A nanobody against a Streptomyces ATP-binding protein

Our target is an ATP-binding protein from Streptomyces. The site is made of helices and loops, and it mixes charged side chains with aromatic and aliphatic ones.

Here is the target's sequence: MDGDEQLLRGRGHDHDAPSPGEAHDAGPGTACRFHRTGETASRDRAGGLHLGSHTPAIRVPAGLVVLVGPPASGKTSFVRALIARRQIDVEAVVSSDEIRAEFFGTSPAEAESDAADARIFEERDRRIAVRLAAGHSAVAESTNVTPQARARLVALARRFDAPVTMLRFAPDVADLLRQYTERGRTDLTAADVRAYAAVMTREAGAEQLRSEGATAVHDVPGRRETITPSEAAAHFSFA

The binder is a 113-residue nanobody, which starts as: EVQLVESGGGVVQPGGSLRLSCVASRIPFSFSKMAWYRQTPGNQRDWLATIDDFGSTTYADSVKGRFTVSRDNAKNTVYLQMNSLRPEDTALYYCRDISFEYWGQGTLVTVSS

Computed backbone of the complex, before any changes:
């Protein structure tokens, strides 16, 4: 099970702060904090114009967007929220898991061969290339947690002089444990949890991603910050 | 640094058996789908067997009934028990973490008289 989507769906919302789902976000912890608004009339209300949490949205230029995060980190729900907010087209999302399912259905032996992998990655690269050549964004939806997985994507973006934005998703240990326990795993240890939680620091630290050729690297907030996928999507403005 | 280290390769006569091991370090092994592949010179790597993070296994037709994949999560180890070995099983055998896309460096198995 790819846990991203289901983990986020199961977390509800804790979102109590006044936040609409507009093109620009709104969230619980309003960023004008130290700022006070206390400012002028309606801008300053605690309700402020962005009471729900606001820093200005982070701009993501047109180009290749690489999602970086382990299973159970919220990538799929984030992407769905972007589509629902019309920040990206559904055709912008290129998922290797979806291509595998399209090519091989439920035939696992064929789907896992080296020949199948090569075909899947060729098709992924082709779809990304078509988007980038047309000046449109492409979103590579996979874990992409290893330098090798990312290097191929960076090289592809360079062929089109496209900027690469990497979006980092933090591990969600509580959701991971809930999903595995619900499926009958009772043998997980603290060492297992530490290994899962350390993947991003070990393999995908922000400085490492920049050194690999990312034009920009951003962290995507999630359930741990009491941020829903829709609120997280509102932190970004896609060109 | 993440590593997958295969061992247990060697020379064996036709009809013999070997048990390969692959020890993982610094990966979230308990959450990983693991697989075995083999490669002869000049050819692509052939998939042999997969064991998922819940213990479910699948096999390539070429080895079904002769090879068995298993795992020990407490030891971060995946195994390949190879029985009834044939000369065409001679290859470099690789361990792979499919979930996080890591490869081992391979262990050589030679089946000859």
């Amino acid at each position: 099970m790819d846990g991203d989507e289901q983990l986020l769906r199961g977390r509800g919302h804790d979102h109590d702060a006044p936040s609409p789902g507009e093109a620009h976000d709104a969230g619980p912890g309003t960023a004008c904090r130290f700022h006070r608004t206390g400012e002028t009339a309606s801008r300053d209300r605690a309700g402020g114009l962005h009471l729900g949490s606001h820093t200005p949205a982070i701009r993501v230029p047109a180009g290749l967007v690489v999602l970086v995060g382990p299973p159970a980190s919220g990538k799929t729900s984030f992407v769905r929220a972007l589509i629902a907010r019309r920040q990206i087209d559904v055709e912008a999302v290129v998922s290797s898991d979806e291509i595998r399912a399209e090519f091989f259905g439920t035939s696992p032996a064929e789907a896992e061969s080296d020949a199948a992998d090569a075909r899947i990655f060729e098709e992924r690269d082709r779809r990304i290339a078509v988007r980038l050549a047309a000046g449109h964004s492409a979103v590579a939806e996979s874990t992409n947690v290893t330098p090798q997985a990312r290097a191929r994507l960076v090289a592809l973006a360079r062929r089109f002089d496209a900027p690469v934005t990497m979006l980092r998703f933090a591990p969600d240990v509580a959701d991971l444990l809930r999903q595995y326990t619900e499926r009958g795993r009772t043998d997980l240890t603290a060492a297992d949890v530490r290994a899962y939680a350390a993947v991003m620091t070990r393999e995908a630290g922000a400085e490492q991603l920049r050194s690999e050729g990312a034009t920009a690297v951003h962290d995507v907030p999630g359930r741990r910050e009491t941020i829903t996928p829709s609120e997280a999507a509102a932190h970004f403005s896609f060109a | 640094e993440v590593q997958l280290v295969e061992s247990g390769g060697g020379v064996v006569q036709p009809g013999g058996s070997l048990r390969l091991s692959c020890v993982a370090s610094r990966i979230p092994f308990s959450f990983s789908k693991m697989a075995w592949y083999r490669q002869t010179p000049g050819n692509q790597r052939d998939w042999l067997a997969t064991i998922d993070d819940f213990g479910s296994t699948t096999y390539a037709d070429s080895v079904k009934g002769r090879f068995t994949v298993s795992r020990d999560n407490a030891k971060n180890t995946v195994y390949l028990q190879m029985n009834s070995l044939r000369p065409e099983d001679t290859a470099l055998y690789y361990c792979r973490d499919i979930s996080f896309e890591y490869w081992g460096q391979g262990t050589l198995v030679t089946v000859s008289s």

Numbering runs sequentially along each chain and follows no antibody scheme. All structures and outcomes here are computed predictions, not measurements. Each trial alters the best binder so far, the working design, and is compared with it.

We begin with F31L + E101G, and predicted affinity decreases. In CDR1, the binder's Phe31 nestles among the target's Leu176, Tyr180, Leu188, Asp192 and Tyr196. Leucine keeps most of these neighbours and adds Leu7, but loses Asp192. In CDR3, glycine gives up Glu101's faint contact with target Thr146 and Ala149. Either change could be responsible, and neither is kept.

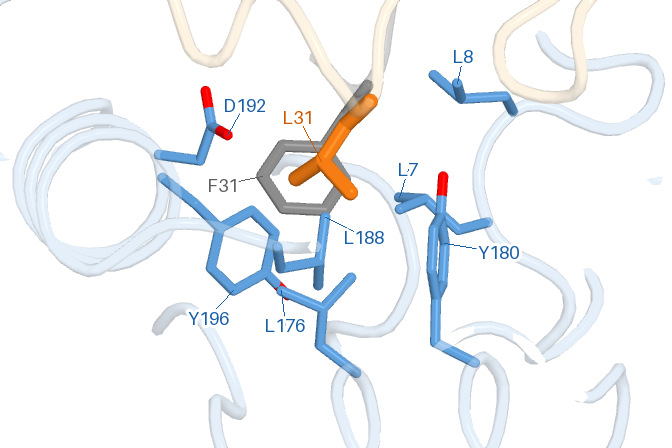
F31L, with the old side chain gray, the new one orange, and target residues including Leu176, Tyr180, Leu188 and Tyr196 blue. The close-ups each come from a single predicted structure, whose polar contacts are dashed; a bond that most other predictions lack is treated as absent in the text.

Next comes R26Q + F54M, which underperforms in silico. The binder's Phe54, in CDR2, lies against target Tyr180, Arg183 and Arg185, whereas methionine holds only Arg185. In CDR1, Gln26 trades packing against target Arg202 for a backbone hydrogen bond. The missing ring is a plausible cause, though this pair cannot establish that.

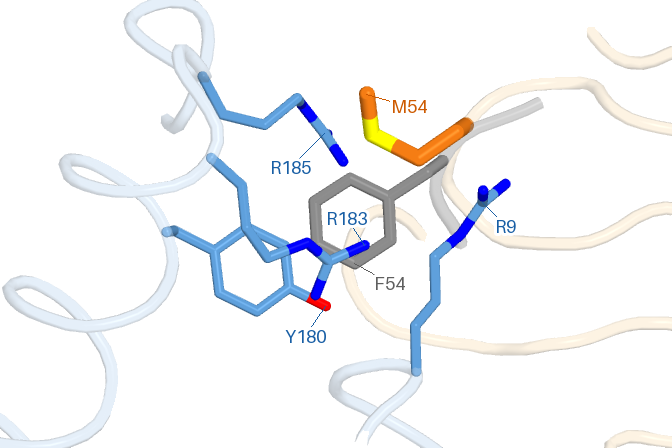
F54M beside the target's Tyr180, Arg183 and Arg185.

With S30I, the modelled interaction gets weaker. Ser30, in the binder's CDR1, hydrogen-bonds to target Asp192 and, through its backbone, to Arg185. Isoleucine touches both, plus Asp187 and Leu188, but makes neither bond. Nonpolar contact seems a poor substitute on so charged a patch.

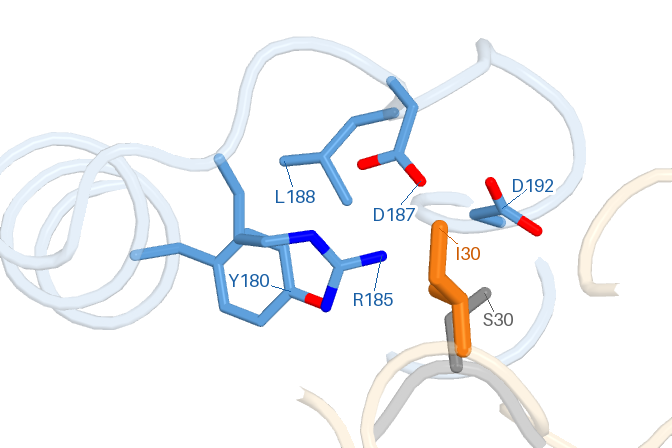
S30I among the target's Arg185, Asp187, Leu188 and Asp192.

The change S56A is predicted to be harmless. Neither serine nor alanine at this CDR2 position keeps in contact with the target, which probably explains the tie. Serine stays.

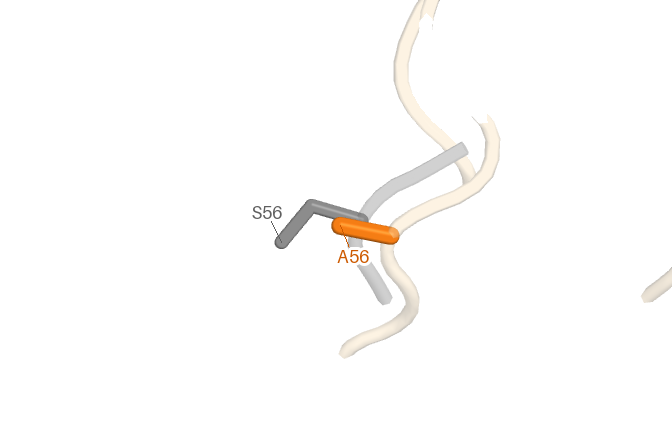
S56A, with no target residue near enough to draw.

Then we have I98V, and predicted binding is about the same. The binder's Ile98, in CDR3, only grazes target Glu112, so the shorter valine presumably has little to lose. The starting sequence is still our working design.

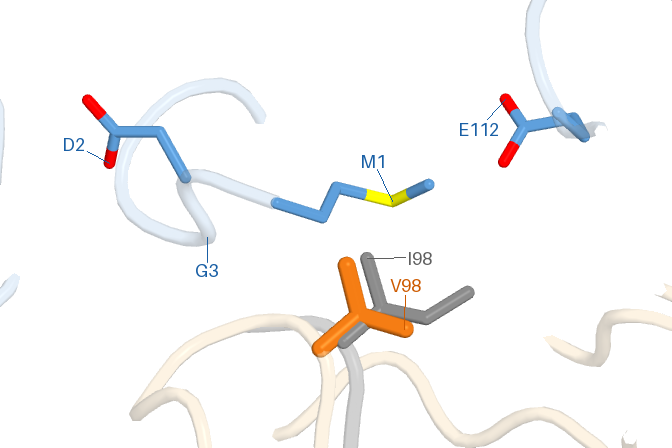
I98V with the target's Met1, Asp2, Gly3 and Glu112.

For F54Q + R96A, predicted affinity decreases sharply. The pair removes the ring that rests on target Tyr180, Arg183 and Arg185, along with the salt bridge from CDR3's Arg96 to target Asp117. The variant cannot be placed reliably on the target, so we have no new contacts to read, and this trial cannot divide the blame.

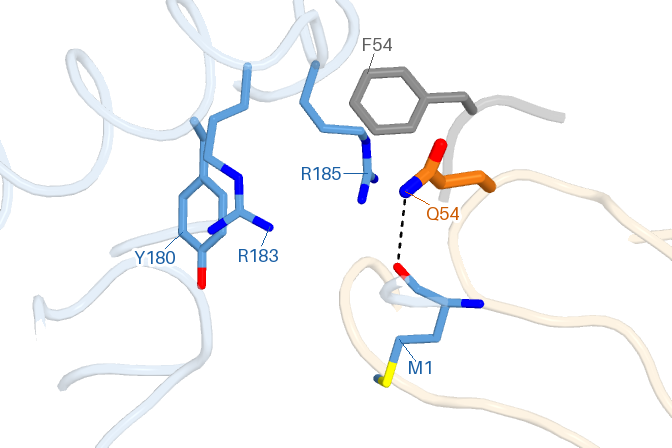
F54Q, from the paired change, near the target's Tyr180, Arg183 and Arg185.

The pair K33L + Y102R is predicted to be very harmful. In the working design, CDR1's Lys33 forms a salt bridge with target Glu112, and CDR3's Tyr102 leans on target Thr146 and Glu203. Leucine cannot pair with a charge, which may matter, but no trustworthy binding arrangement emerges and neither change is isolated.

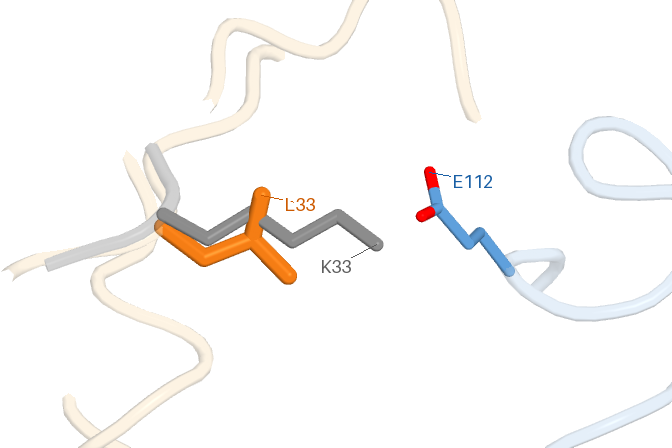
K33L near the target's Glu112, with the variant laid onto the working design's pose.

Now take F54Q alone: predicted binding is much weaker. Again the complex is too uncertain to interpret, but we learn that this change does damage even with the binder's Arg96 intact. A flat aromatic ring can lie against tyrosine and arginine side chains, and flexible, polar glutamine apparently cannot stand in for it here.

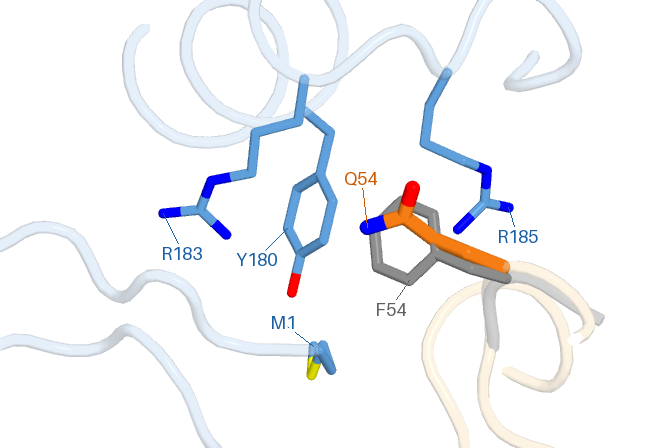
F54Q as a single change, near the target's Tyr180, Arg183 and Arg185.

With I27L + S99T, the modelled interaction gets stronger. In CDR3, Ser99 only brushes target Thr143, while Thr99 makes a backbone hydrogen bond to it and sits against Pro71. Binder position 27, in CDR1, has marginal contact before and after. As the nanobody shifts, its Arg26 gains a salt bridge to target Glu203, and its Tyr102 reaches target Gln148. Its Phe100 leaves target Val199 but gains a backbone hydrogen bond to Thr146. Threonine's extra methyl group may help seat the loop, though the credit belongs to the pair. Both changes enter the working design.

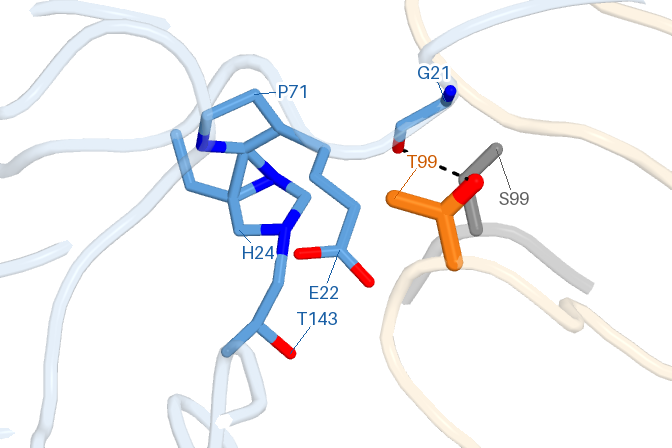
S99T with target residues including Pro71 and Thr143.

On this new background, F31Y underperforms in silico. Tyrosine keeps the phenylalanine's packing partners and even adds a hydrogen bond to the backbone of target Asp192. However, the binder's Phe100 and Trp103 lose their backbone hydrogen bonds to target Thr146 and Gln148. Accommodating the hydroxyl may move the nanobody enough that a local gain costs more elsewhere.

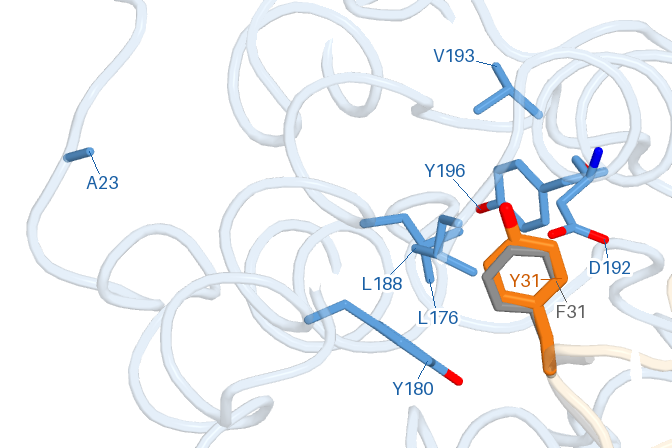
F31Y among the target's Leu176, Tyr180, Leu188, Asp192 and Tyr196.

The next trial is F54D, and predicted affinity decreases greatly. Of the ring's target partners, aspartate retains only a glancing contact with Arg185. The binder's neighbouring Asp53 gains salt bridges to target Arg183 and Arg185, but its Val2 and Arg26 let go of target Glu203. An acid looks attractive beside arginines, yet this position appears to need a packing surface more than a charge.

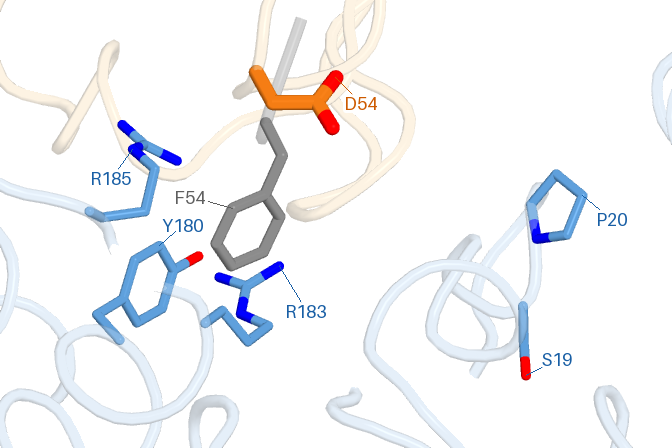
F54D near the target's Tyr180, Arg183 and Arg185.

Also in CDR2, D52F makes the modelled interaction far weaker. The binder's Asp52 has no lasting target contact, and the variant has no dependable placement, so the contacts do not explain this result. Perhaps aspartate supports the loop's shape, or the bulky ring does not fit.

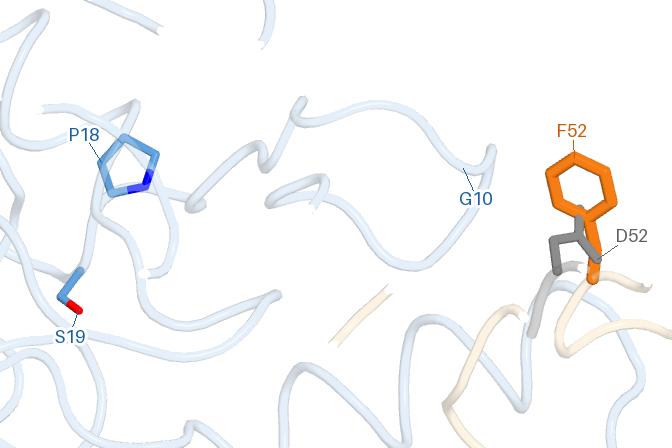
D52F with the target's Gly10, Pro18 and Ser19.

Moving to Y102N, predicted binding is weaker. The binder's Tyr102 rests against target Thr146 and Gln148, while asparagine finds no consistent partner. Some contacts appear elsewhere, but the binder's Arg26 loses its salt bridge to target Glu203, and its Thr99 loses the bond to target Thr143. A small polar side chain may offer too little surface to hold this edge in place.

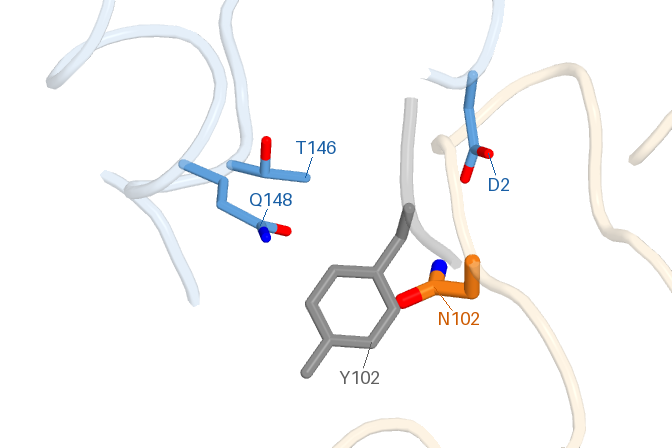
Y102N beside the target's Thr146 and Gln148.

With S30Y, predicted affinity is essentially unchanged. Serine has a backbone hydrogen bond to target Arg185 and touches Asp192. Tyrosine spreads further, over Tyr180, Asp187 and Leu188, and hydrogen-bonds to Arg185 and Asp187. Recalling isoleucine, we might infer that bulk is tolerated here provided hydrogen bonding survives. The broader contact brings no clear benefit, so serine remains.

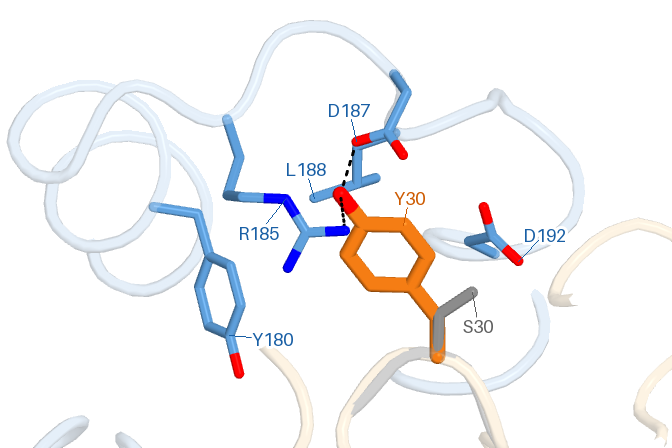
S30Y among the target's Tyr180, Arg185, Asp187, Leu188 and Asp192.

The change Y102L outperforms the working design in silico. Leucine keeps tyrosine's contact with target Gln148 and gives up Thr146, while the binder's Arg26 adds packing against target Glu203. Set beside asparagine, this suggests that the position benefits from nonpolar surface without needing a ring, although the contacts only partly explain the gain. Leucine is carried forward.

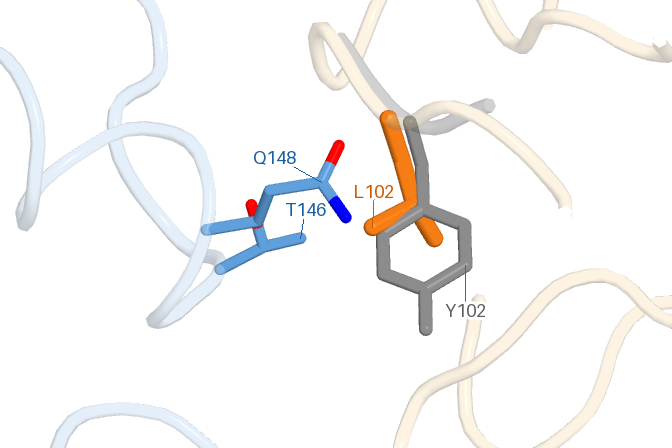
Y102L beside the target's Thr146 and Gln148.

The best design overall is therefore I27L + S99T + Y102L. Its predicted binding is much stronger than that of the starting nanobody, with moderate confidence in the modelled interface.

Its sequence is: EVQLVESGGGVVQPGGSLRLSCVASRLPFSFSKMAWYRQTPGNQRDWLATIDDFGSTTYADSVKGRFTVSRDNAKNTVYLQMNSLRPEDTALYYCRDITFELWGQGTLVTVSS

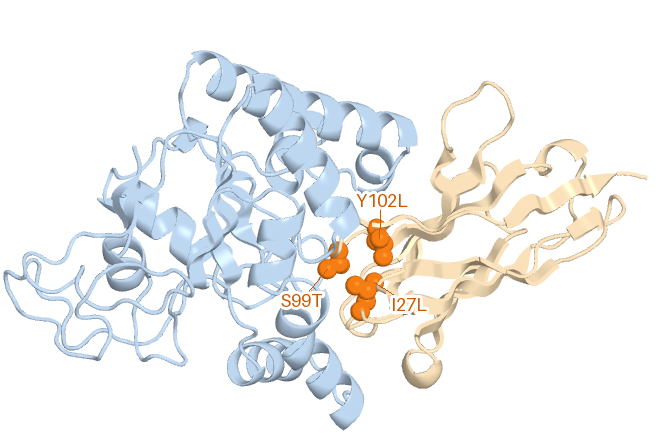
The whole final complex, with the target pale blue, the binder pale orange, and the side chains changed by I27L + S99T + Y102L as orange spheres.

So what does this target want from a binder? Most clearly, the predictions favor phenylalanine at binder position 54, against target Tyr180, Arg183 and Arg185. They also favor phenylalanine at 31, among the target's leucines and tyrosines, and a residue that preserves hydrogen bonding at 30. In CDR3 they favor Thr99 against target Pro71 and Thr143, tested only together with Leu27, and a compact nonpolar side chain at 102, against target Gln148.

Around that packing, the model retains salt bridges from the binder's Arg26, Lys33 and Arg96 to the target's Glu203, Glu112 and Asp117, respectively. Keeping these positive charges is prudent, although none is tested alone. In the binder, the predictions argue against glutamine or aspartate at 54, an added hydroxyl at 31, isoleucine at 30, asparagine at 102, and phenylalanine in place of Asp52, even though that aspartate has no regular partner on the target.